User: The target is ribose-5-phosphate isomerase A from Secundilactobacillus, and the binder is a nanobody.

Target: MKTQDELKKIAGYKAAELVEDGMIVGLGTGSTVRYLLDALGERIKNDGMHFTGVPTSKRTADYGANLGMQIKSLDEVDQMDITIDGADEIDPEMNGIKGGGGAQTWEKLVAVNSKQVAWIVDESKMVDQLGKFPLPVEVLAYGHHQLVERLDALGYNPVVRVKNGETFHTDEGNIIIDLHMDHINDPDALADALSNMTGVVEHGLFLHMTQTVVVGTQDGAKVLTK

Starting nanobody: QVQLVESGGGLVQAGGSLRLSCAASGFTFSNAQMHWYRQAPGKEREWVAAIILSDGTTHYADSVKGRFTISRDNAKNTVYLQMNSLKPEDTAVYYCNVVIYTDSGGSEQYWGQGTQVTVSS

Folding the sequences together gives this model.
Amino acid sequence: MKTQDELKKIAGYKAAELVEDGMIVGLGTGSTVRYLLDALGERIKNDGMHFTGVPTSKRTADYGANLGMQIKSLDEVDQMDITIDGADEIDPEMNGIKGGGGAQTWEKLVAVNSKQVAWIVDESKMVDQLGKFPLPVEVLAYGHHQLVERLDALGYNPVVRVKNGETFHTDEGNIIIDLHMDHINDPDALADALSNMTGVVEHGLFLHMTQTVVVGTQDGAKVLTK
Amino acid sequence: QVQLVESGGGLVQAGGSLRLSCAASGFTFSNAQMHWYRQAPGKEREWVAAIILSDGTTHYADSVKGRFTISRDNAKNTVYLQMNSLKPEDTAVYYCNVVIYTDSGGSEQYWGQGTQVTVSS
């Protein structure tokens, strides 16, 4: 029986096949994406593949550069041909929760400027309804205490993210408030409500933007399309 | 490997108390944040409480505020849930949970097998 990490590798290596020579590719963040980057790095070294990578985090930029990728910022390109990124949950409509690693703002900026978007996941990330994974909300540090109180009053069960014993800070210097929703009946309404709150920079609901999901399963990779 | 083992569940009369324990291993305990969830028969799992193990900050769902207390013993790598003034609606399997953030920029959730709490009227 394959481990979750082995299934992530299956998904990442399969998704590398979506990249064609000469593309501008949005490069996601996370452990599944690391396997995608490893696979693309092998193709650069072994096959002479060339593409431009647009990172969704400083971590991804550094990792890709160390594998020999040409890395450009979002500000240096017009549009990605494809963006490939992980997800924390994916529902039957291919909507997702992302931001478990705290990169959701860059991830969403890159995704919305892409011709195509693919999520890569192991099969445990496929859910019937979003919300079991706590929903990341990126907020400005200034005034975040008051925002936590507002979210708590709404029943969203906010918890300020801590990593390695310290308050987590995003690449932009912001804080993440994780919402323990348990289930999200109306993701569109929740996304609108969060986007209208002063102090919220971005949230982890990635809705209506994805055409392809690559799933690492016990039986190999499965590619789901709309 | 991350392991979480819950204990302390049982049968208790309404108004009574129980203390649940979650013994943890396979990660740096004091750097984590840990949670309790519960799942009643025929219902979806729901979040109960959280603790930030570095500084002891706690958070609670409205349904348990004032009745439940989450705490830690960092020397024993153990999280507790003290449940007071128990009600029949608190009947559920209680799960311990931890989220581990990776250097590759991801996160992973780990779950215990759960411990049954039954509150009779």
């Amino acid at each position: 029986m394959k481990t979750q990490d082995e299934l992530k590798k299956i998904a990442g290596y399969k998704a590398a096949e979506l990249v064609e020579d000469g593309m501008i590719v949005g490069l996601g963040t996370g452990s599944t994406v690391r396997y995608l980057l490893d696979a693309l790095g092998e193709r650069i070294k072994n096959d002479g593949m060339h593409f431009t990578g647009v990172p969704t985090s400083k971590r991804t930029a550094d990792y890709g550069a160390n594998l020999g990728m040409q890395i450009k910022s979002l500000d240096e390109v017009d549009q990605m041909d494809i963006t490939i990124d992980g997800a924390d949950e994916i529902d039957p409509e291919m909507n997702g929760i992302k931001g478990g690693g705290g990169a959701q703002t860059w991830e969403k900026l890159v995704a919305v400027n892409s011709k195509q978007v693919a999520w890569i996941v192991d099969e445990s990330k496929m859910v019937d309804q979003l919300g079991k994974f706590p929903l990341p909300v990126e907020v400005l540090a200034y005034g975040h205490h008051q925002l936590v109180e507002r979210l708590d009053a709404l029943g969203y069960n906010p918890v300020v993210r801590v990593k390695n014993g310290e308050t987590f800070h995003t690449d932009e210097g912001n804080i993440i408030i994780d919402l323990h929703m348990d289930h999200i009946n109306d993701p569109d309404a929740l996304a609108d409500a969060l986007s209208n709150m002063t102090g919220v920079v971005e949230h982890g609901l990635f809705l209506h933007m994805t055409q392809t999901v690559v799933v690492g399963t016990q039986d190999g990779a499965k590619v789901l399309t709309k | 490997q991350v392991q979480l083992v819950e204990s302390g569940g049982g049968l208790v009369q309404a108004g009574g108390s129980l203390r649940l324990s979650c013994a943890a291993s396979g990660f740096t305990f004091s750097n984590a944040q840990m949670h309790w969830y519960r799942q009643a028969p025929g219902k979806e799992r729901e979040w109960v409480a959280a603790i930030i193990l570095s500084d002891g900050t706690t958070h609670y769902a409205d349904s348990v505020k004032g009745r439940f207390t989450i705490s830690r013993d960092n020397a024993k790598n153990t999280v507790y849930l003290q449940m007071n003034s128990l009600k029949p609606e608190d009947t559920a399997v209680y799960y311990c949970n931890v989220v581990i953030y990776t250097d590759s920029g991801g996160s992973e959730q780990y779950w215990g097998q759960g411990t049954q709490v039954t509150v009779s009227s």

Where is the site?

Advisor: It spans the target's strand and loop from N157 to G165, plus loops around G30, G100 and F133. Numbering is sequential along each chain, not an antibody scheme. All structures and outcomes here are predictions and may not reflect real binding. Each trial mutates the template, the best nanobody so far.

User: Binder Q33 grazes target V159 through V162, and binder S107 hydrogen-bonds to target G100's backbone. Would Q33D+S107A help or hurt?

Advisor: Hurt badly, the prediction says. No reliable pose emerges, and neither mutation can be blamed alone.

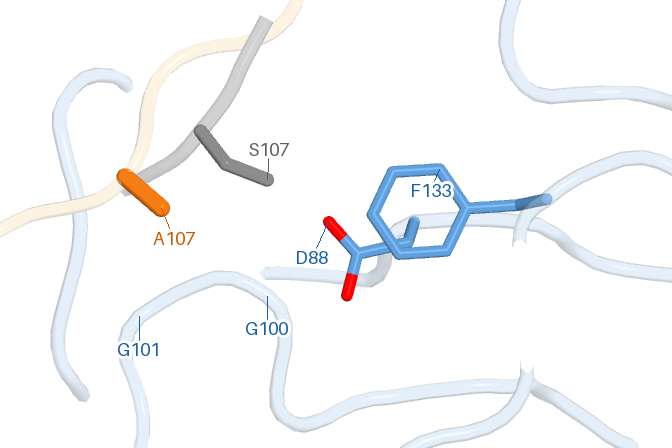
S107A beside target D88, G100, G101 and F133, with the old side chain gray, the new orange and target residues blue. In every panel, a dashed line is a polar contact in that particular model; the text counts only contacts that most of the models share.

User: H59 rests against target V159. Is binding up, down or flat with H59I?

Advisor: Predicted sharply down, with no dependable pose. Branched isoleucine may fit this strand less well than a flat ring.

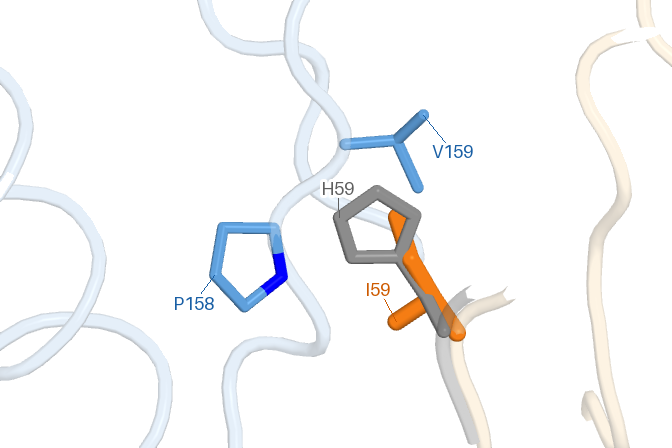
H59I beside target P158 and V159.

User: D55 has no lasting target contact. Is D55N better, worse or a tie?

Advisor: Far worse, as modelled. Binder W47 loses its bond to target D182 while binder R45 gains a salt bridge there, among other shifts. N55 still makes no steady contact, so the cause is unclear.

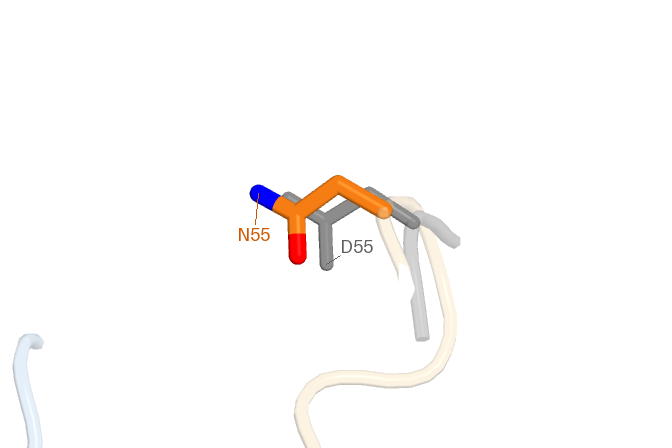
D55N, with no target residue close enough to draw.

User: Does Q33I, at that glutamine skimming the target strand, do anything?

Advisor: Yes, it greatly weakens predicted binding, leaving the pose uncertain. The strand's exposed backbone may favor glutamine's amide.

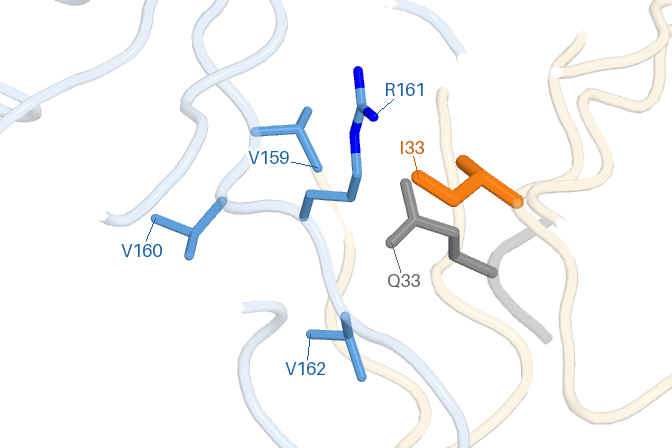
Q33I beside target V159 through V162.

User: Would an aromatic there, Q33Y, help or hurt?

Advisor: It is expected to hurt severely, again without a convincing pose. A hydroxyl on a bulky ring apparently cannot replace the amide.

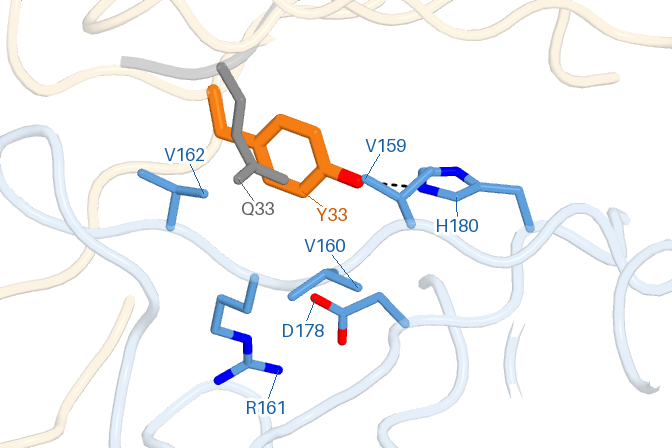
Q33Y beside target V159 through V162, D178 and H180.

User: Binder G105 brushes target T29, G30, R59 and G101, while binder E108 bonds to target Q4 and pairs with K8. Up, down or flat for G105A+E108W?

Advisor: Far down, by prediction. W108 leans on target K8 without a salt bridge, and binder S104 loses its bonds to target G30 and S31. These losses may outweigh gains elsewhere.

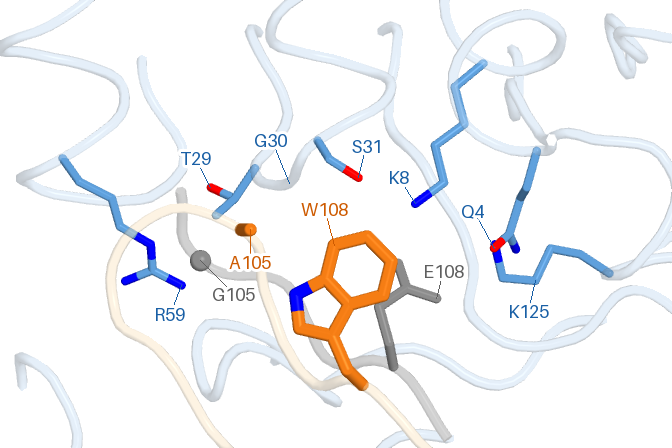
G105A+E108W with target Q4, K8, G30 and S31.

User: Binder A50 lightly touches target V159, and binder S54 bonds to target G165's backbone. How would you tag A50F+S54Y?

Advisor: Much worse in the model, with no trustworthy pose. Either ring might crowd the interface.

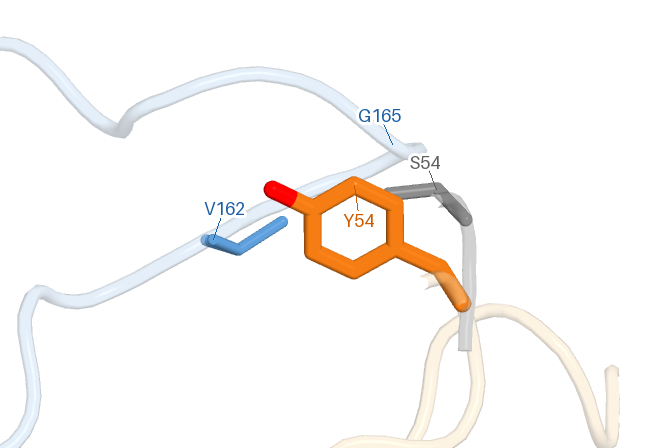
S54Y beside target V162 and G165.

User: Binder N31 lies against target N164, and binder S107 against target G100. Does N31L+S107H change anything?

Advisor: Yes, it strengthens predicted binding and becomes the template. L31 keeps that contact and adds packing and a backbone-to-backbone hydrogen bond with target G165. H107 bonds to target D88 and the G100 and G101 backbones, and reaches F133. Either gain could offset the bonds binder S104 loses.

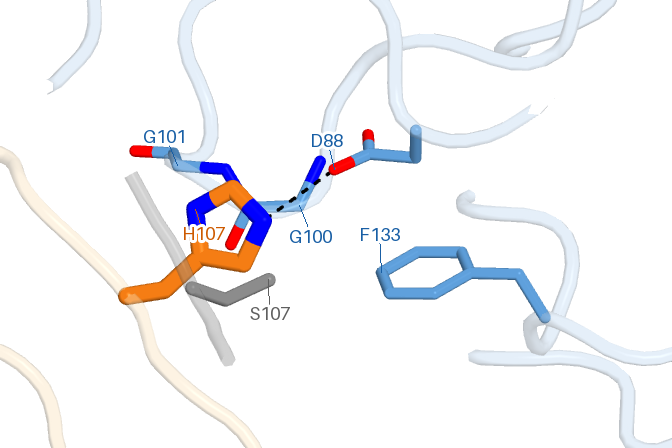
S107H among target D88, G100, G101 and F133.

User: Y101 bonds to target R161 and lies along it and K163. Would Y101S+H107N, also replacing that histidine, help or hurt?

Advisor: Hurt greatly, as computed. S101 keeps only target K163, and N107 only target G100. The smaller side chains probably lack the reach.

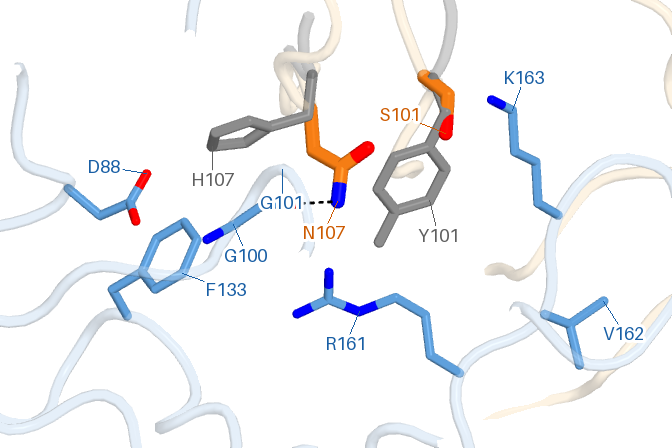
Y101S+H107N with target D88, G100, F133, R161 and K163.

User: Binder S54 bonds to target G165, and binder Q109 now just grazes target F133. Up, down or flat for S54R+Q109H?

Advisor: Predicted flat, so the template stays. R54 keeps the backbone bond and adds a salt bridge to target E166, while H109 settles against target F133. Competition from water may limit the bridge's value.

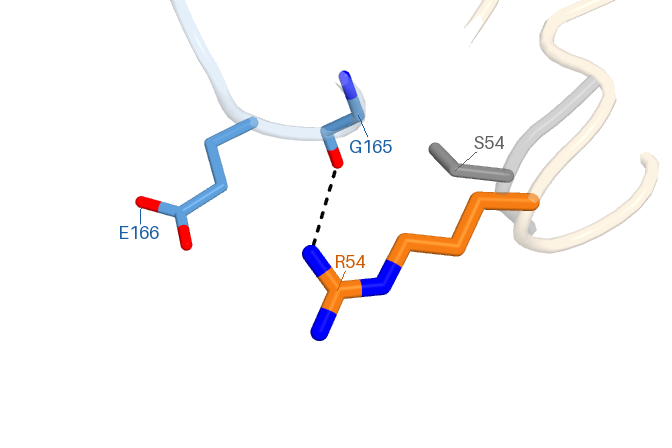
S54R beside target G165 and E166.

User: Binder G105 skims target G30, R59 and G101, as binder Q109 does target F133. Is G105Q+Q109I better, worse or a tie?

Advisor: Worse, in the prediction. Q105 meets target S31 and I109 meets target F133, but binder Q33, E44 and W47 lose contacts with target V160, K132 and V159, respectively. Added bulk may shift the nanobody.

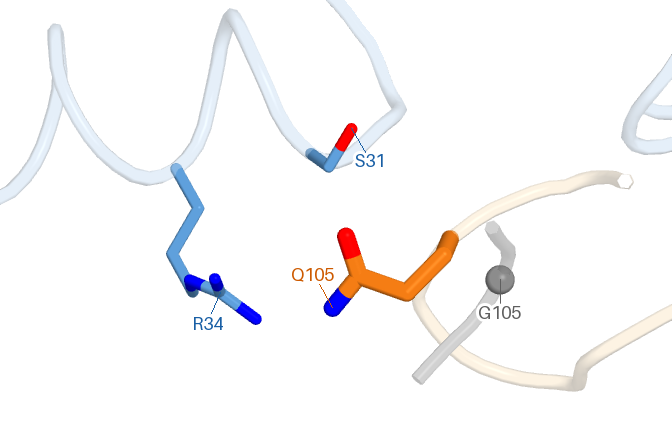
G105Q near target S31 and R34, with the old binder laid onto the new pose.

User: Does Y101R, at the tyrosine along target R161 and K163, do anything?

Advisor: Yes, it strongly weakens modelled binding. R101 bonds to target G100's backbone but puts positive charge beside target R161, and binder Q33 loses its strand bond. Repulsion and loss of the ring may both contribute.

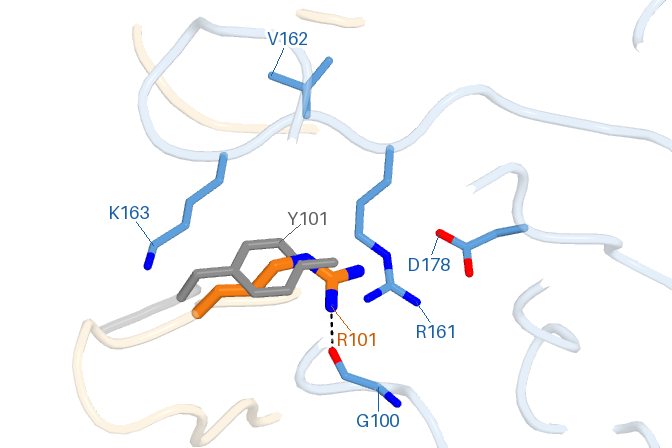
Y101R among target G100, R161, K163 and D178.

User: Binder Q33 currently bonds to target V160's backbone, and binder G105 still skims the target near G30. Would Q33F+G105W help or hurt?

Advisor: Hurt heavily, by prediction, with no credible pose. Phenylalanine's side chain cannot make that bond, and tryptophan may not fit.

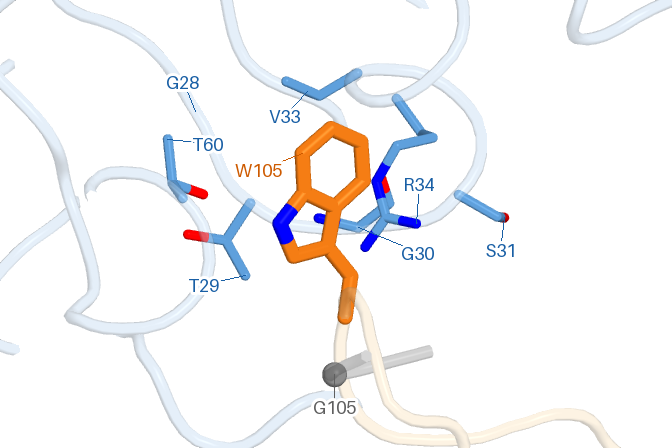
G105W near target G30, S31 and R34, with the variant laid onto the earlier design's pose.

User: I52 sits against target V162. Up, down or flat with I52V?

Advisor: Predicted up, making this the template. V52 still touches target V162, binder Q33 gains packing there and a bond to its backbone, and binder A50 meets target V159. Trimming the side chain probably lets its neighbors settle closer.

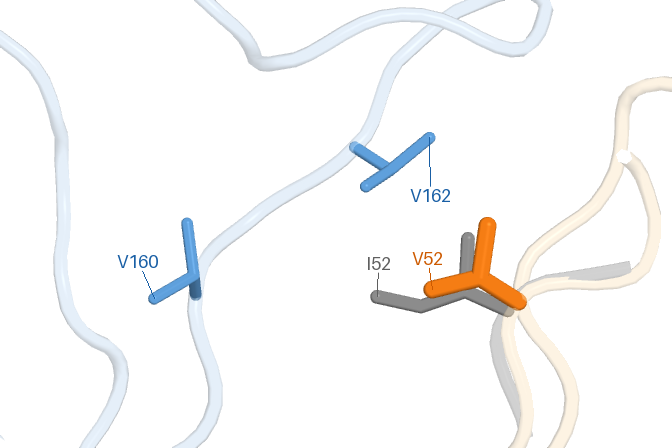
I52V beside target V160 and V162.

User: D103 scarcely touches target R59. Which tag fits D103E?

Advisor: A computed tie, so it is not kept. E103 gains a backbone-mediated hydrogen bond with target R59, which apparently adds little.

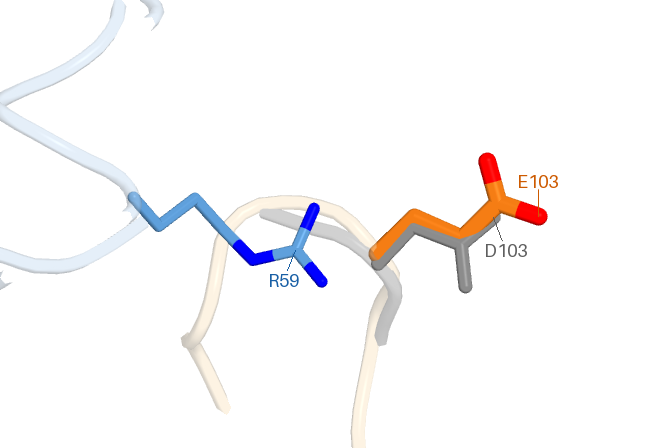
D103E beside target R59.

User: Binder L31 contacts target N164 and G165, and binder G105 brushes target R59. Does L31I+G105E have any effect?

Advisor: Yes, it weakens expected binding. I31 keeps leucine's contacts and E105 forms a salt bridge with target R59, but binder Q33 loses target V162. The strand fit may matter more than the new charge pair.

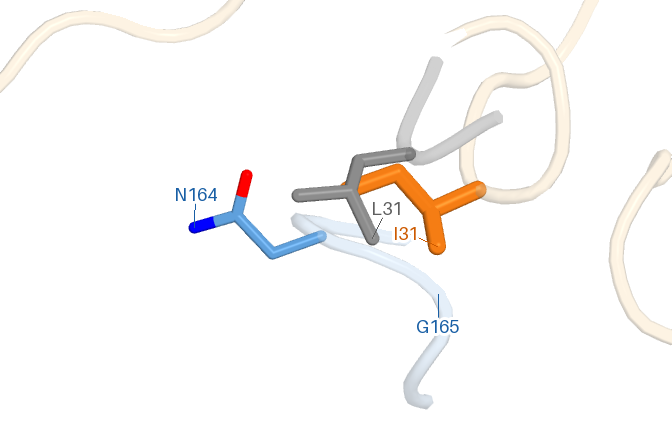
L31I beside target N164 and G165.

User: S30 makes no consistent target contact. Would S30D help or hurt?

Advisor: Neither, really, in the model, and the template stays. D30 also makes none, which probably explains it.

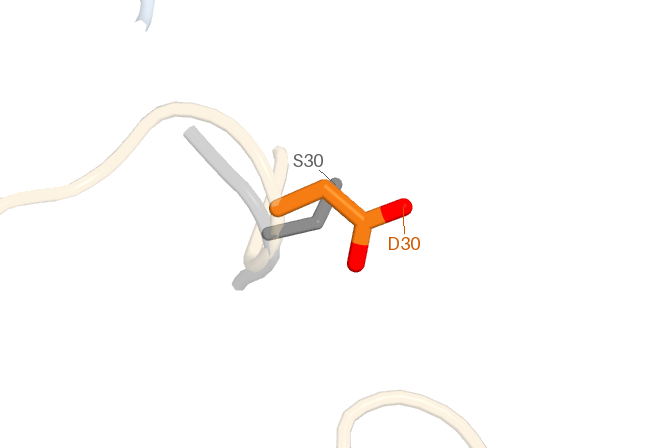
S30D, with no target residue near enough to show.

User: Which design is best overall?

Advisor: N31L+I52V+S107H, which is predicted to bind better than the start and has a confidently modelled interface.

Final nanobody: QVQLVESGGGLVQAGGSLRLSCAASGFTFSLAQMHWYRQAPGKEREWVAAIVLSDGTTHYADSVKGRFTISRDNAKNTVYLQMNSLKPEDTAVYYCNVVIYTDSGGHEQYWGQGTQVTVSS

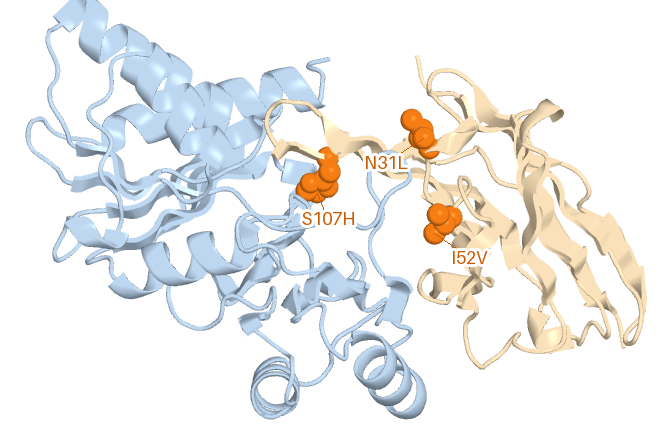
The final complex, target pale blue and binder pale orange, with side chains that differ from the start as orange spheres.

User: What does this target want from a binder?

Advisor: The predictions favor a close fit along target V159 through V162. On the binder, that means glutamine's amide at 33, compact valine at 52, small A50, and the rings of W47 and H59. They also favor leucine at 31 against target N164 and G165, together with a hydrogen-bonding histidine at 107 near target D88 and F133, though these were only introduced as a pair. Binder Y101 supplies a ring along target R161 and K163, and binder E44, K65 and E108 pair with target K132, D152 and K8.

They disfavor replacing binder Q33, the mutations H59I and D55N, and positive charge at 101. Glycine looks safest at 105, although it was never changed alone. Avoid adding bulk or salt bridges at the expense of the fit along the strand.